The target was YiaU, a LysR family transcriptional regulator from Gammaproteobacteria. Its binding site consisted mostly of helical surface, together with neighboring loops, and mixed nonpolar patches with polar and charged side chains.

Target sequence: MTKLQLKYRELKIISVIAASENISHAATVLGIAQANVSKYLADFESKVGLKVFDRTTRQLMLTPFGTALLPYINDMLDRNEQLNNFIADYKHEKRGRVTIYAPTGIITYLSKHVIDKIKRYR

Starting antibody Fv: VH: QVQLVQSGAEVKKPGASVKVSCKASGYTFYYYLINWVRQAPRQGLEWMGMILPLIFLIRYAQKFKDRVTMTRDTSTSTVYMELSSLRSEDTAVYYCARSLNLPNPPDYSDYWGQGTLVTVSS VL: DIVMTQTPLSLSVTPGQPASISCRSSESLLDSYGNNLLYWYLHKPGQPPQLLIYLASDRASGVPDRFSGSGSGTDFTLKISRVEAEDVGVYYCMQIIKPPITFGGGTKVEIK

Predicted structure:
């Protein structure tokens, strides 16, 4: 059994297509050429072996797989934003305690520098 | 049920800034594009920009690019639009609107906030 | 920018009679998948805009079937088969094929 290596760019493109009414609008929102959006989508679908969107009619629709997949993709994107916010907040470091927020089942990638700094304050 | 509730009317002097809030409820707020649209007195509708709150993806209309800032607060399910260097021509009703999404067959509707009147006068 | 031109600018209609509104775009709104990225809104005073038609011809949820949209490419039409009192307001077409998103100038519909 081979584990898939999913890239942030692929997840982002799927999420934006789903948030848009069509691939042309998604390309506009993403700021890239429509052909590239279509290519990234096709590459993802080939990698997983399933269609995310049904393109057989005049209106783009999610497939049953796409509908089931989307919450997982959006959860991963949300956690990535939480990580970015943590990093930004740390760089704007303020006086007081530093709290490590590591929800159960999530691997927290803190640098040794950050951990050593926390220890120094305790 | 889906609701977008905007902050109240504001009166500003030329050169000031205004920050209009749009609080979402009844859905997973950050999975949907939010557009900002305004209408000046006796004028049509004018698009200002859009935000996808999940990944902080923003597109501004070129006309407003140097004066508009869109942000969000995921903990309060709120998006913000701030317009700086106000002029009398910026007197308008400002709307936030949730875009129509692909994975939305039972609900082919968009949703709009109630509007926020911003008056810019000496 | 894509310019959206609506005609007429205003329309005074006897109740129960049809109305027709034209929207013309400066560039084609037809995408490579065969969809026209054209939307119709009704804006009543004191209310936010209400979506009537999406993708040129599809009625939004809860919109009566007396509203119909047609057209392709650069020429689009909204028809109201029997105008009712609640249909009074300003109608706008909107395109999303190319940023910035642009609206037509509006068509005011009134009852005689």
């Amino acid at each position: 059994m081979t584990k898939l290596q999913l890239k942030y760019r692929e997840l982002k493109i799927i999420s934006v297509i789903a948030a848009s009414e069509n691939i042309s609008h998604a390309a506009t929102v993403l700021g890239i050429a429509q052909a590239n959006v279509s290519k990234y989508l096709a590459d993802f679908e080939s990698k997983v072996g399933l269609k995310v969107f049904d393109r057989t009619t005049r209106q783009l629709m999610l497939t049953p797989f796409g509908t089931a997949l989307l919450p997982y993709i959006n959860d991963m994107l949300d956690r990535n934003e939480q990580l970015n916010n943590f990093i930004a907040d740390y760089k704007h470091e303020k006086r007081g305690r530093v709290t490590i927020y590591a929800p159960t089942g999530i691997i927290t990638y803190l640098s040794k520098h950050v951990i050593d700094k926390i220890k120094r304050y305790r | 049920q889906v609701q977008l509730v905007q902050s109240g009317a504001e009166v500003k002097k030329p050169g000031a800034s205004v920050k209009v809030s749009c609080k979402a409820s009844g859905y997973t707020f950050y999975y949907y594009l939010i557009n900002w649209v305004r209408q000046a007195p006796r004028q049509g509708l004018e698009w200002m920009g859009m935000i996808l709150p999940l990944i902080f993806l923003i597109r501004y209309a070129q006309k407003f690019k140097d004066r508009v800032t869109m942000t969000r607060d995921t903990s309060t399910s709120t998006v913000y639009m701030e317009l700086s260097s106000l002029r009398s021509e910026d007197t308008a009703v400002y709307y936030c609107a949730r875009s129509l999404n692909l994975p939305n067959p039972p609900d082919y509707s968009d949703y709009w906030g109630q509007g926020t009147l911003v008056t810019v006068s000496s | 920018d894509i310019v959206m031109t609506q005609t007429p600018l205003s329309l005074s209609v006897t109740p129960g009679q049809p109305a027709s509104i034209s929207c013309r775009s400066s560039e084609s709104l037809l995408d490579s998948y065969g969809n026209n990225l054209l939307y119709w809104y009704l804006h009543k005073p004191g209310q936010p805009p209400q979506l009537l038609i999406y993708l040129a011809s599809d009625r939004a949820s809860g919109v009566p079937d007396r509203f119909s949209g047609s057209g392709s490419g650069t020429d689009f039409t909204l028809k109201i088969s029997r105008v009712e009192a609640e249909d009074v307001g300003v109608y706008y077409c909107m395109q999303i094929i190319k940023p910035p998103i642009t609206f037509g100038g509006g068509t005011k519909v009134e009852i005689k």

Binder residues are labeled heavy or light and numbered sequentially along each chain, not by an antibody scheme. Every structure and effect described here came from computational prediction rather than measurement.

The first design, heavy L54R in CDR-H2, was predicted to be deleterious relative to the start. Leucine had rested against target Asn74, Leu77 and Asp78, whereas the arginine could not be placed reliably. This helical patch may have suited a compact nonpolar group better than a long charged one, despite the nearby aspartate. The start remained the current lead.

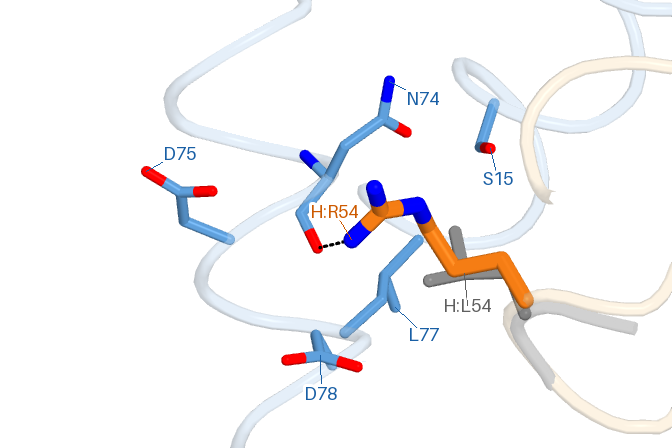
Heavy L54R is shown near target Asn74, Leu77 and Asp78, with the old side chain gray, the new one orange and target residues blue. Here and below, any dashes link polar atoms that lie close in one sampled model; the description keeps to bonds found in a majority of the models.

Heavy N101S and P103L, made together in CDR-H3, improved predicted binding and were carried forward. Serine kept the contact with target Ala19. Leucine lay against target Ala18 as proline had, but added a backbone hydrogen bond to it. Further hydrogen bonds joined heavy Tyr30 to target Asp78 and the backbones of heavy Leu102 and target Ser20. Replacing proline frees a backbone NH, which may have helped, although neither substitution was tested alone.

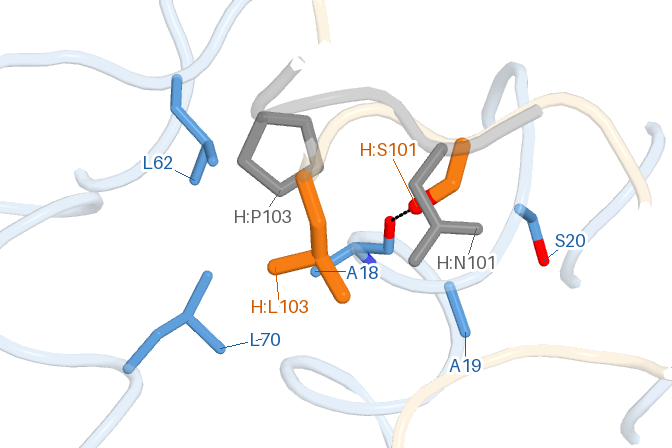
Heavy N101S and P103L are shown with target Ala18, Ala19 and Ser20.

Heavy Y30N in CDR-H1 was strongly disfavored by the calculation. Tyrosine had both packed against target Asp78 and hydrogen-bonded to it. The shorter asparagine perhaps could not cover that surface, but its position was too uncertain to establish a cause.

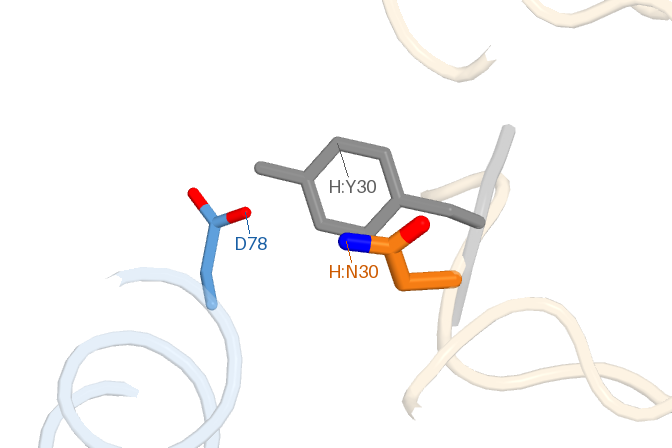
Heavy Y30N is shown near target Asp78, with the variant laid onto the earlier design's pose.

Combining heavy L52M with light L37F left predicted binding essentially unchanged. Methionine extended leucine's contact with target Ala19 to Ser15 and Val16, and phenylalanine settled against target Asn22, which light Leu37 had only grazed. Heavy Tyr30 lost its hydrogen bond to target Asp78. Broader packing brought no net gain, and neither substitution was kept.

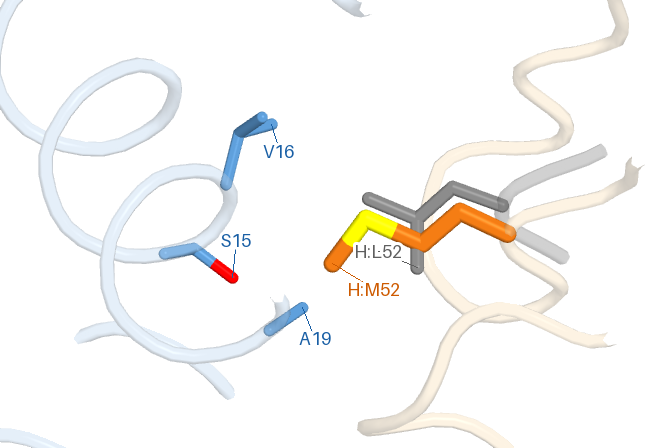
Heavy L52M is shown beside target Ser15, Val16 and Ala19.

The design with heavy Y31N was predicted to bind more tightly and became the current lead. Tyrosine had leaned on target Asn74, while asparagine only brushed that residue and Ala19. Elsewhere, heavy Leu57 gained contact with target Lys12, and the hydrogen bond from heavy Tyr30 to target Asp78 disappeared, suggesting that it was dispensable. These contacts did not readily explain the improvement.

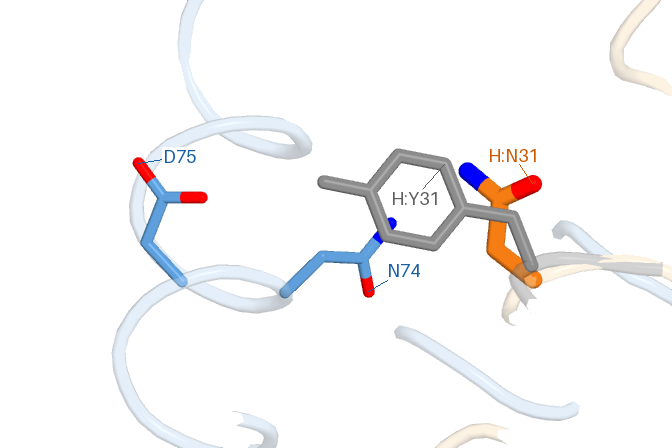
Heavy Y31N is shown with target Asn74 and Asp75.

Heavy L100N in CDR-H3 was predicted to be neutral and was set aside. Both side chains lay against target Glu21, so this contact apparently did not require a hydrophobic residue. Heavy Leu33 lost contact with target Ala19, and light Asp58 lost a hydrogen bond to target Gln59, without evident cost.

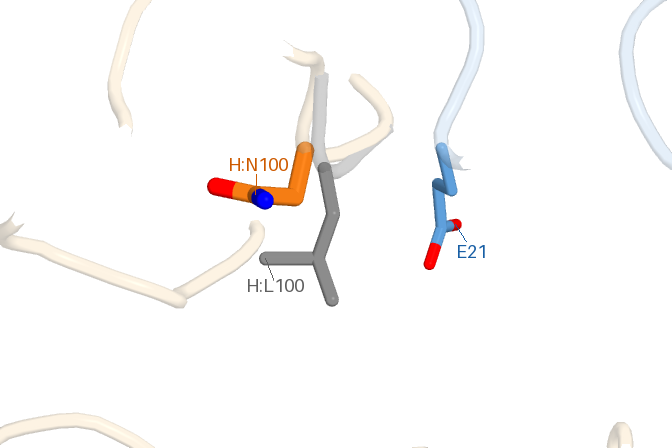
Heavy L100N is shown next to target Glu21.

Heavy L102R with light P99L also left predicted binding about the same, and the pair was not adopted. Heavy Leu102 had nestled among target Ile17, Ala18, Glu21, Phe53 and Leu60. Arginine retained only the Leu60 packing and one of two backbone bonds, but hydrogen-bonded to the backbone of target Gln59 and Leu60. Light Leu99 touched target Thr28 as proline had. Overall, the design traded nonpolar packing for polar contacts.

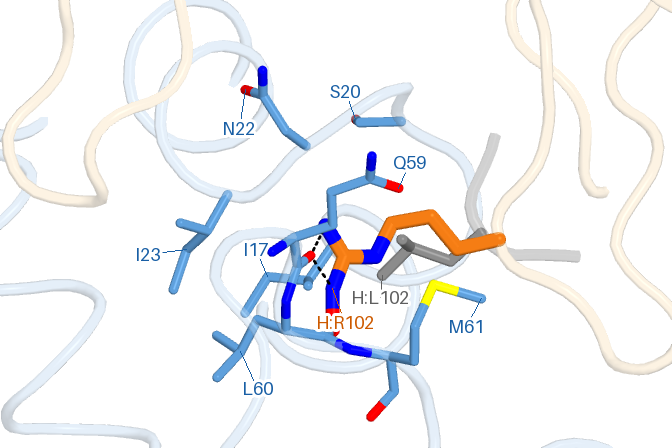
Heavy L102R is shown among target Ile17, Gln59, Leu60 and Met61.

Heavy L100R was predicted to be neutral, leaving the current lead in place. Arginine preserved the packing against target Glu21 and added a salt bridge, while heavy Leu102 lost contact with that glutamate. Pairing charges means partly stripping them of water, which may have canceled the attraction.

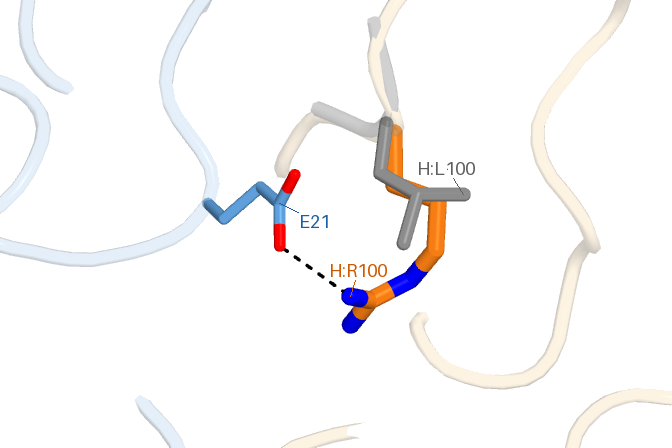
Heavy L100R is shown with target Glu21.

The design carrying heavy L33N and L103A was predicted to bind much more weakly. Heavy Leu33 in CDR-H1 had covered target Ala19 and Val29, which asparagine scarcely reached, whereas heavy Ala103 still contacted target Ala18. Several other contacts shifted, including loss of the hydrogen bond from light Tyr39 to target Glu21. Poorer nonpolar packing was a plausible cause, but the two substitutions could not be separated.

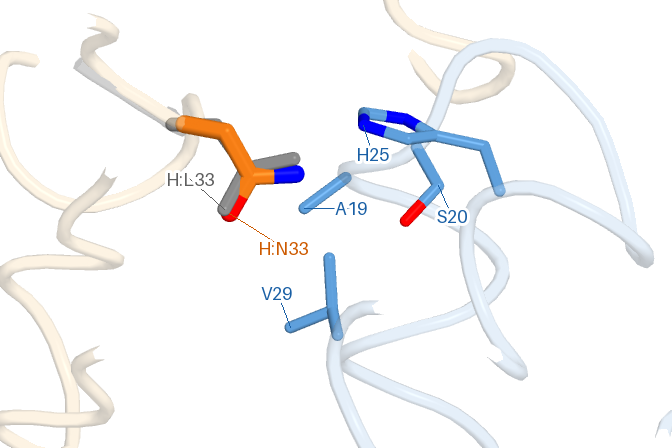
Heavy L33N is shown near target Ala19, Ser20, His25 and Val29.

Light P99L in CDR-L3, now alone, was predicted to be beneficial and joined the current lead. Its partner remained target Thr28, so the benefit may have been indirect. Among several gains and losses elsewhere, heavy Leu102 reached target Leu62, heavy Tyr108 met target Gln59, and light Asn35 added a hydrogen bond to target Arg58. The result suggested that heavy L102R had offset this benefit in the earlier pair.

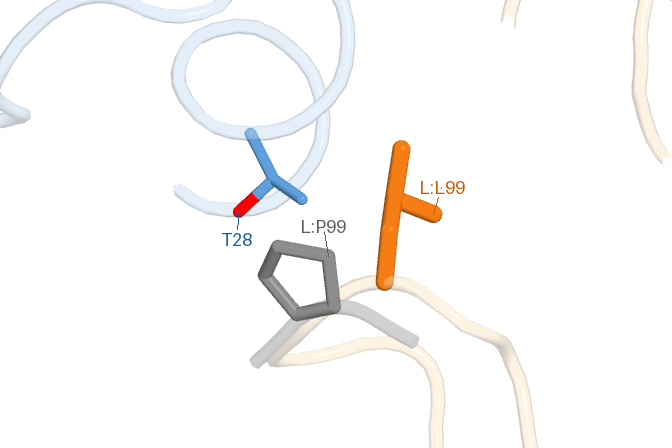
Light P99L is shown against target Thr28.

With heavy L102P, predicted binding was essentially unchanged, and leucine was retained. Proline kept contact with target Ala18 and Leu60 and added Met61, but gave up Glu21, Phe53, Leu62 and the backbone bond to Ala18. Light Asn35 also lost its bonds to target Arg58. New packing of heavy Pro105 on target Met61 and heavy Leu52 on target Val16 may have compensated.

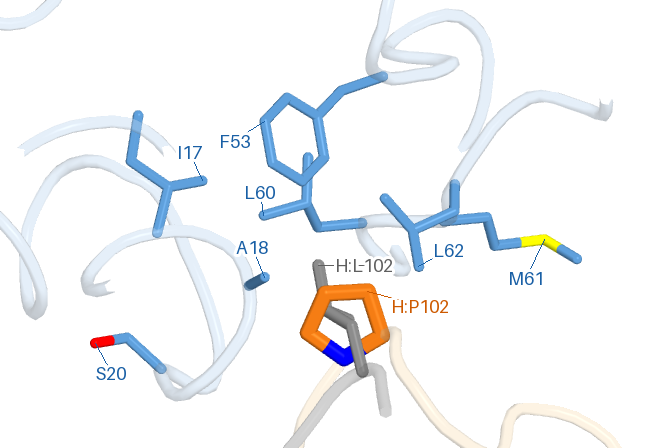
Heavy L102P is shown among target Ala18, Phe53, Leu60, Met61 and Leu62.

Light S32N in CDR-L1 was neither favored nor disfavored by the calculation and was not kept. Serine already hydrogen-bonded to target Gln34. Asparagine added packing and a backbone bond there, while light Asn35 lost one bond to target Arg58. Either small polar side chain seemed adequate.

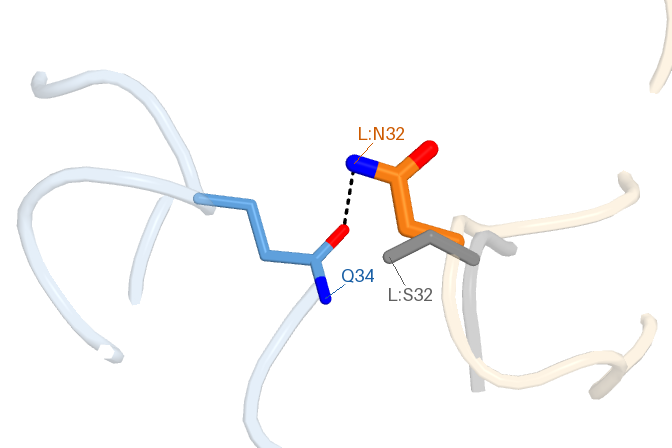
Light S32N is shown beside target Gln34.

Light N35Y was likewise predicted to be neutral and was dropped. Asparagine's hydrogen bonds to target Arg58 gave way to tyrosine packing against Gln59 and bonding to the Leu60 backbone. This target loop apparently offered alternative contacts of similar value.

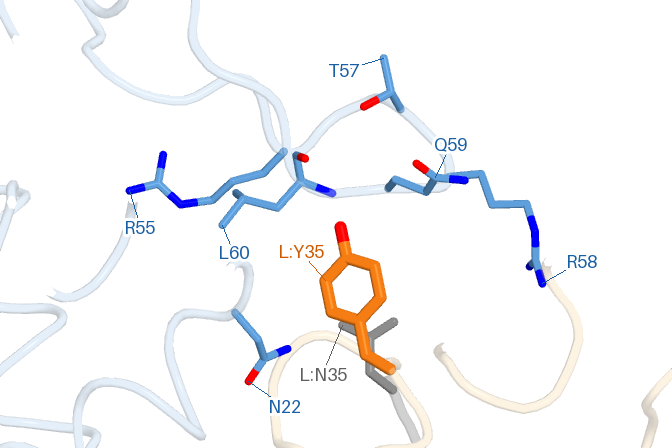
Light N35Y is shown with target Arg58, Gln59 and Leu60.

Heavy L33Y reduced predicted binding. Tyrosine kept leucine's contacts with target Ala19 and Val29 and added Ser20, while light Asn35 lost a bond to target Arg58. The local contacts did not explain the penalty. Taken with the earlier asparagine design, it hinted that a medium-sized aliphatic side chain fitted here best.

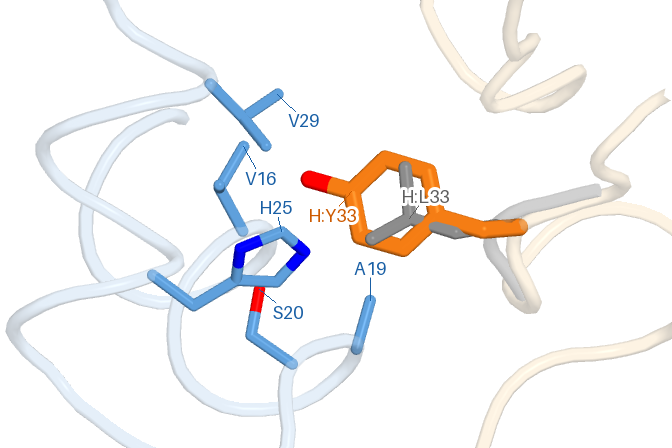
Heavy L33Y is shown near target Ala19, Ser20 and Val29.

Light Y33Q and Y39Q together left predicted binding about the same and were not carried forward. Light Tyr33 had contacted target Ile23 and Gln34 and hydrogen-bonded to Ser38, and light Tyr39 had bonded to target Glu21. Both glutamines made only marginal contact, suggesting that the rings contributed less than their interactions implied.

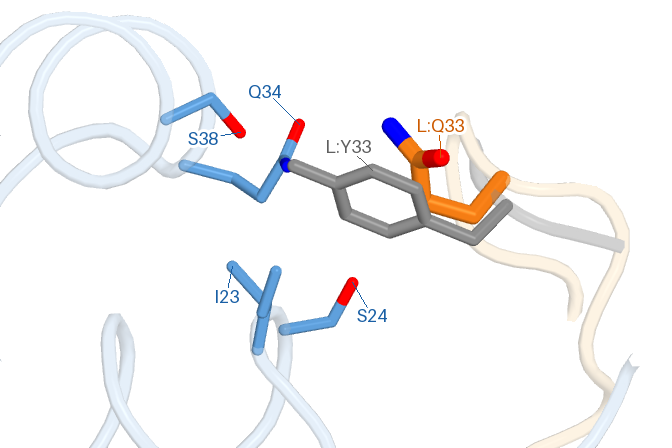
Light Y33Q is shown with target Ile23, Ser24, Gln34 and Ser38.

Heavy L52Y was favored by the calculation and entered the current lead. Where leucine had packed only against target Ala19, tyrosine spanned Ser15, Val16 and Ala19 and hydrogen-bonded to Ser15. Heavy Asn31 gained a bond to target Asn74, although heavy Leu33 and Leu103 lost some packing. Methionine had reached the same residues in a neutral pair, so the hydroxyl or the rigid ring probably mattered more than reach alone.

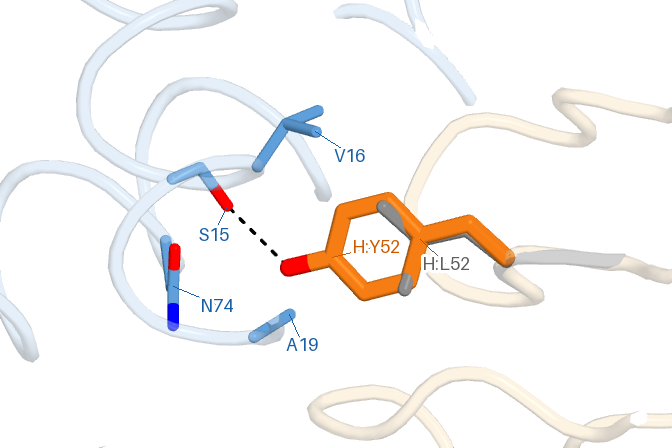
Heavy L52Y is shown beside target Ser15, Val16, Ala19 and Asn74.

Heavy F56N with heavy Y108R improved predicted binding, and both were kept. Heavy position 56 hardly engaged target Glu81 with either side chain. Heavy position 108 exchanged tyrosine's packing and hydrogen bond with target Gln59 for a salt bridge to target Glu21, which lost its bond to light Tyr39. The charge pair may have helped, but its effect was not isolated from that of removing the phenylalanine.

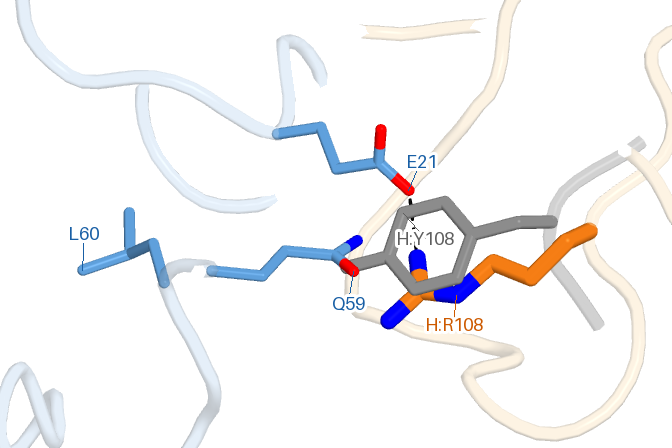
Heavy Y108R is shown with target Glu21, Gln59 and Leu60.

This design ranked best overall and was predicted to bind far more tightly than the start, with a confidently modeled interface. It carried heavy Y31N, L52Y, F56N, N101S, P103L and Y108R, plus light P99L.

Final sequence: VH: QVQLVQSGAEVKKPGASVKVSCKASGYTFYNYLINWVRQAPRQGLEWMGMIYPLINLIRYAQKFKDRVTMTRDTSTSTVYMELSSLRSEDTAVYYCARSLSLLNPPDRSDYWGQGTLVTVSS VL: DIVMTQTPLSLSVTPGQPASISCRSSESLLDSYGNNLLYWYLHKPGQPPQLLIYLASDRASGVPDRFSGSGSGTDFTLKISRVEAEDVGVYYCMQIIKLPITFGGGTKVEIK

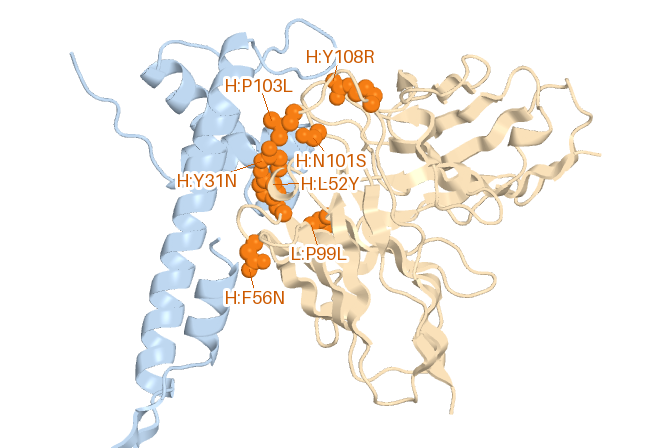
The whole final complex is shown with the target pale blue, the binder pale orange and side chains that differ from the start as orange spheres.

In summary, the predictions favored a largely nonpolar heavy-chain surface around target Ala18 and Ala19, supported by hydrogen bonds. It comprised aliphatic heavy Leu33, aromatic heavy Tyr52 reaching target Ser15, and the stretch of heavy Ser101, Leu102 and Leu103. Along the target helix bearing Asn74 and Asp78, they favored tyrosine at heavy 30, the smaller polar asparagine at heavy 31 and leucine at heavy 54. Leucine was preferred at light 99 against target Thr28, as was heavy Arg108 near target Glu21 when accompanied by heavy Asn56.

Heavy position 100 and the tested CDR-L1 positions tolerated change without predicted gain. The substitutions to avoid, according to the calculations, were arginine at heavy 54, asparagine at heavy 30, tyrosine at heavy 33, and the joint replacement of heavy Leu33 and Leu103 by asparagine and alanine.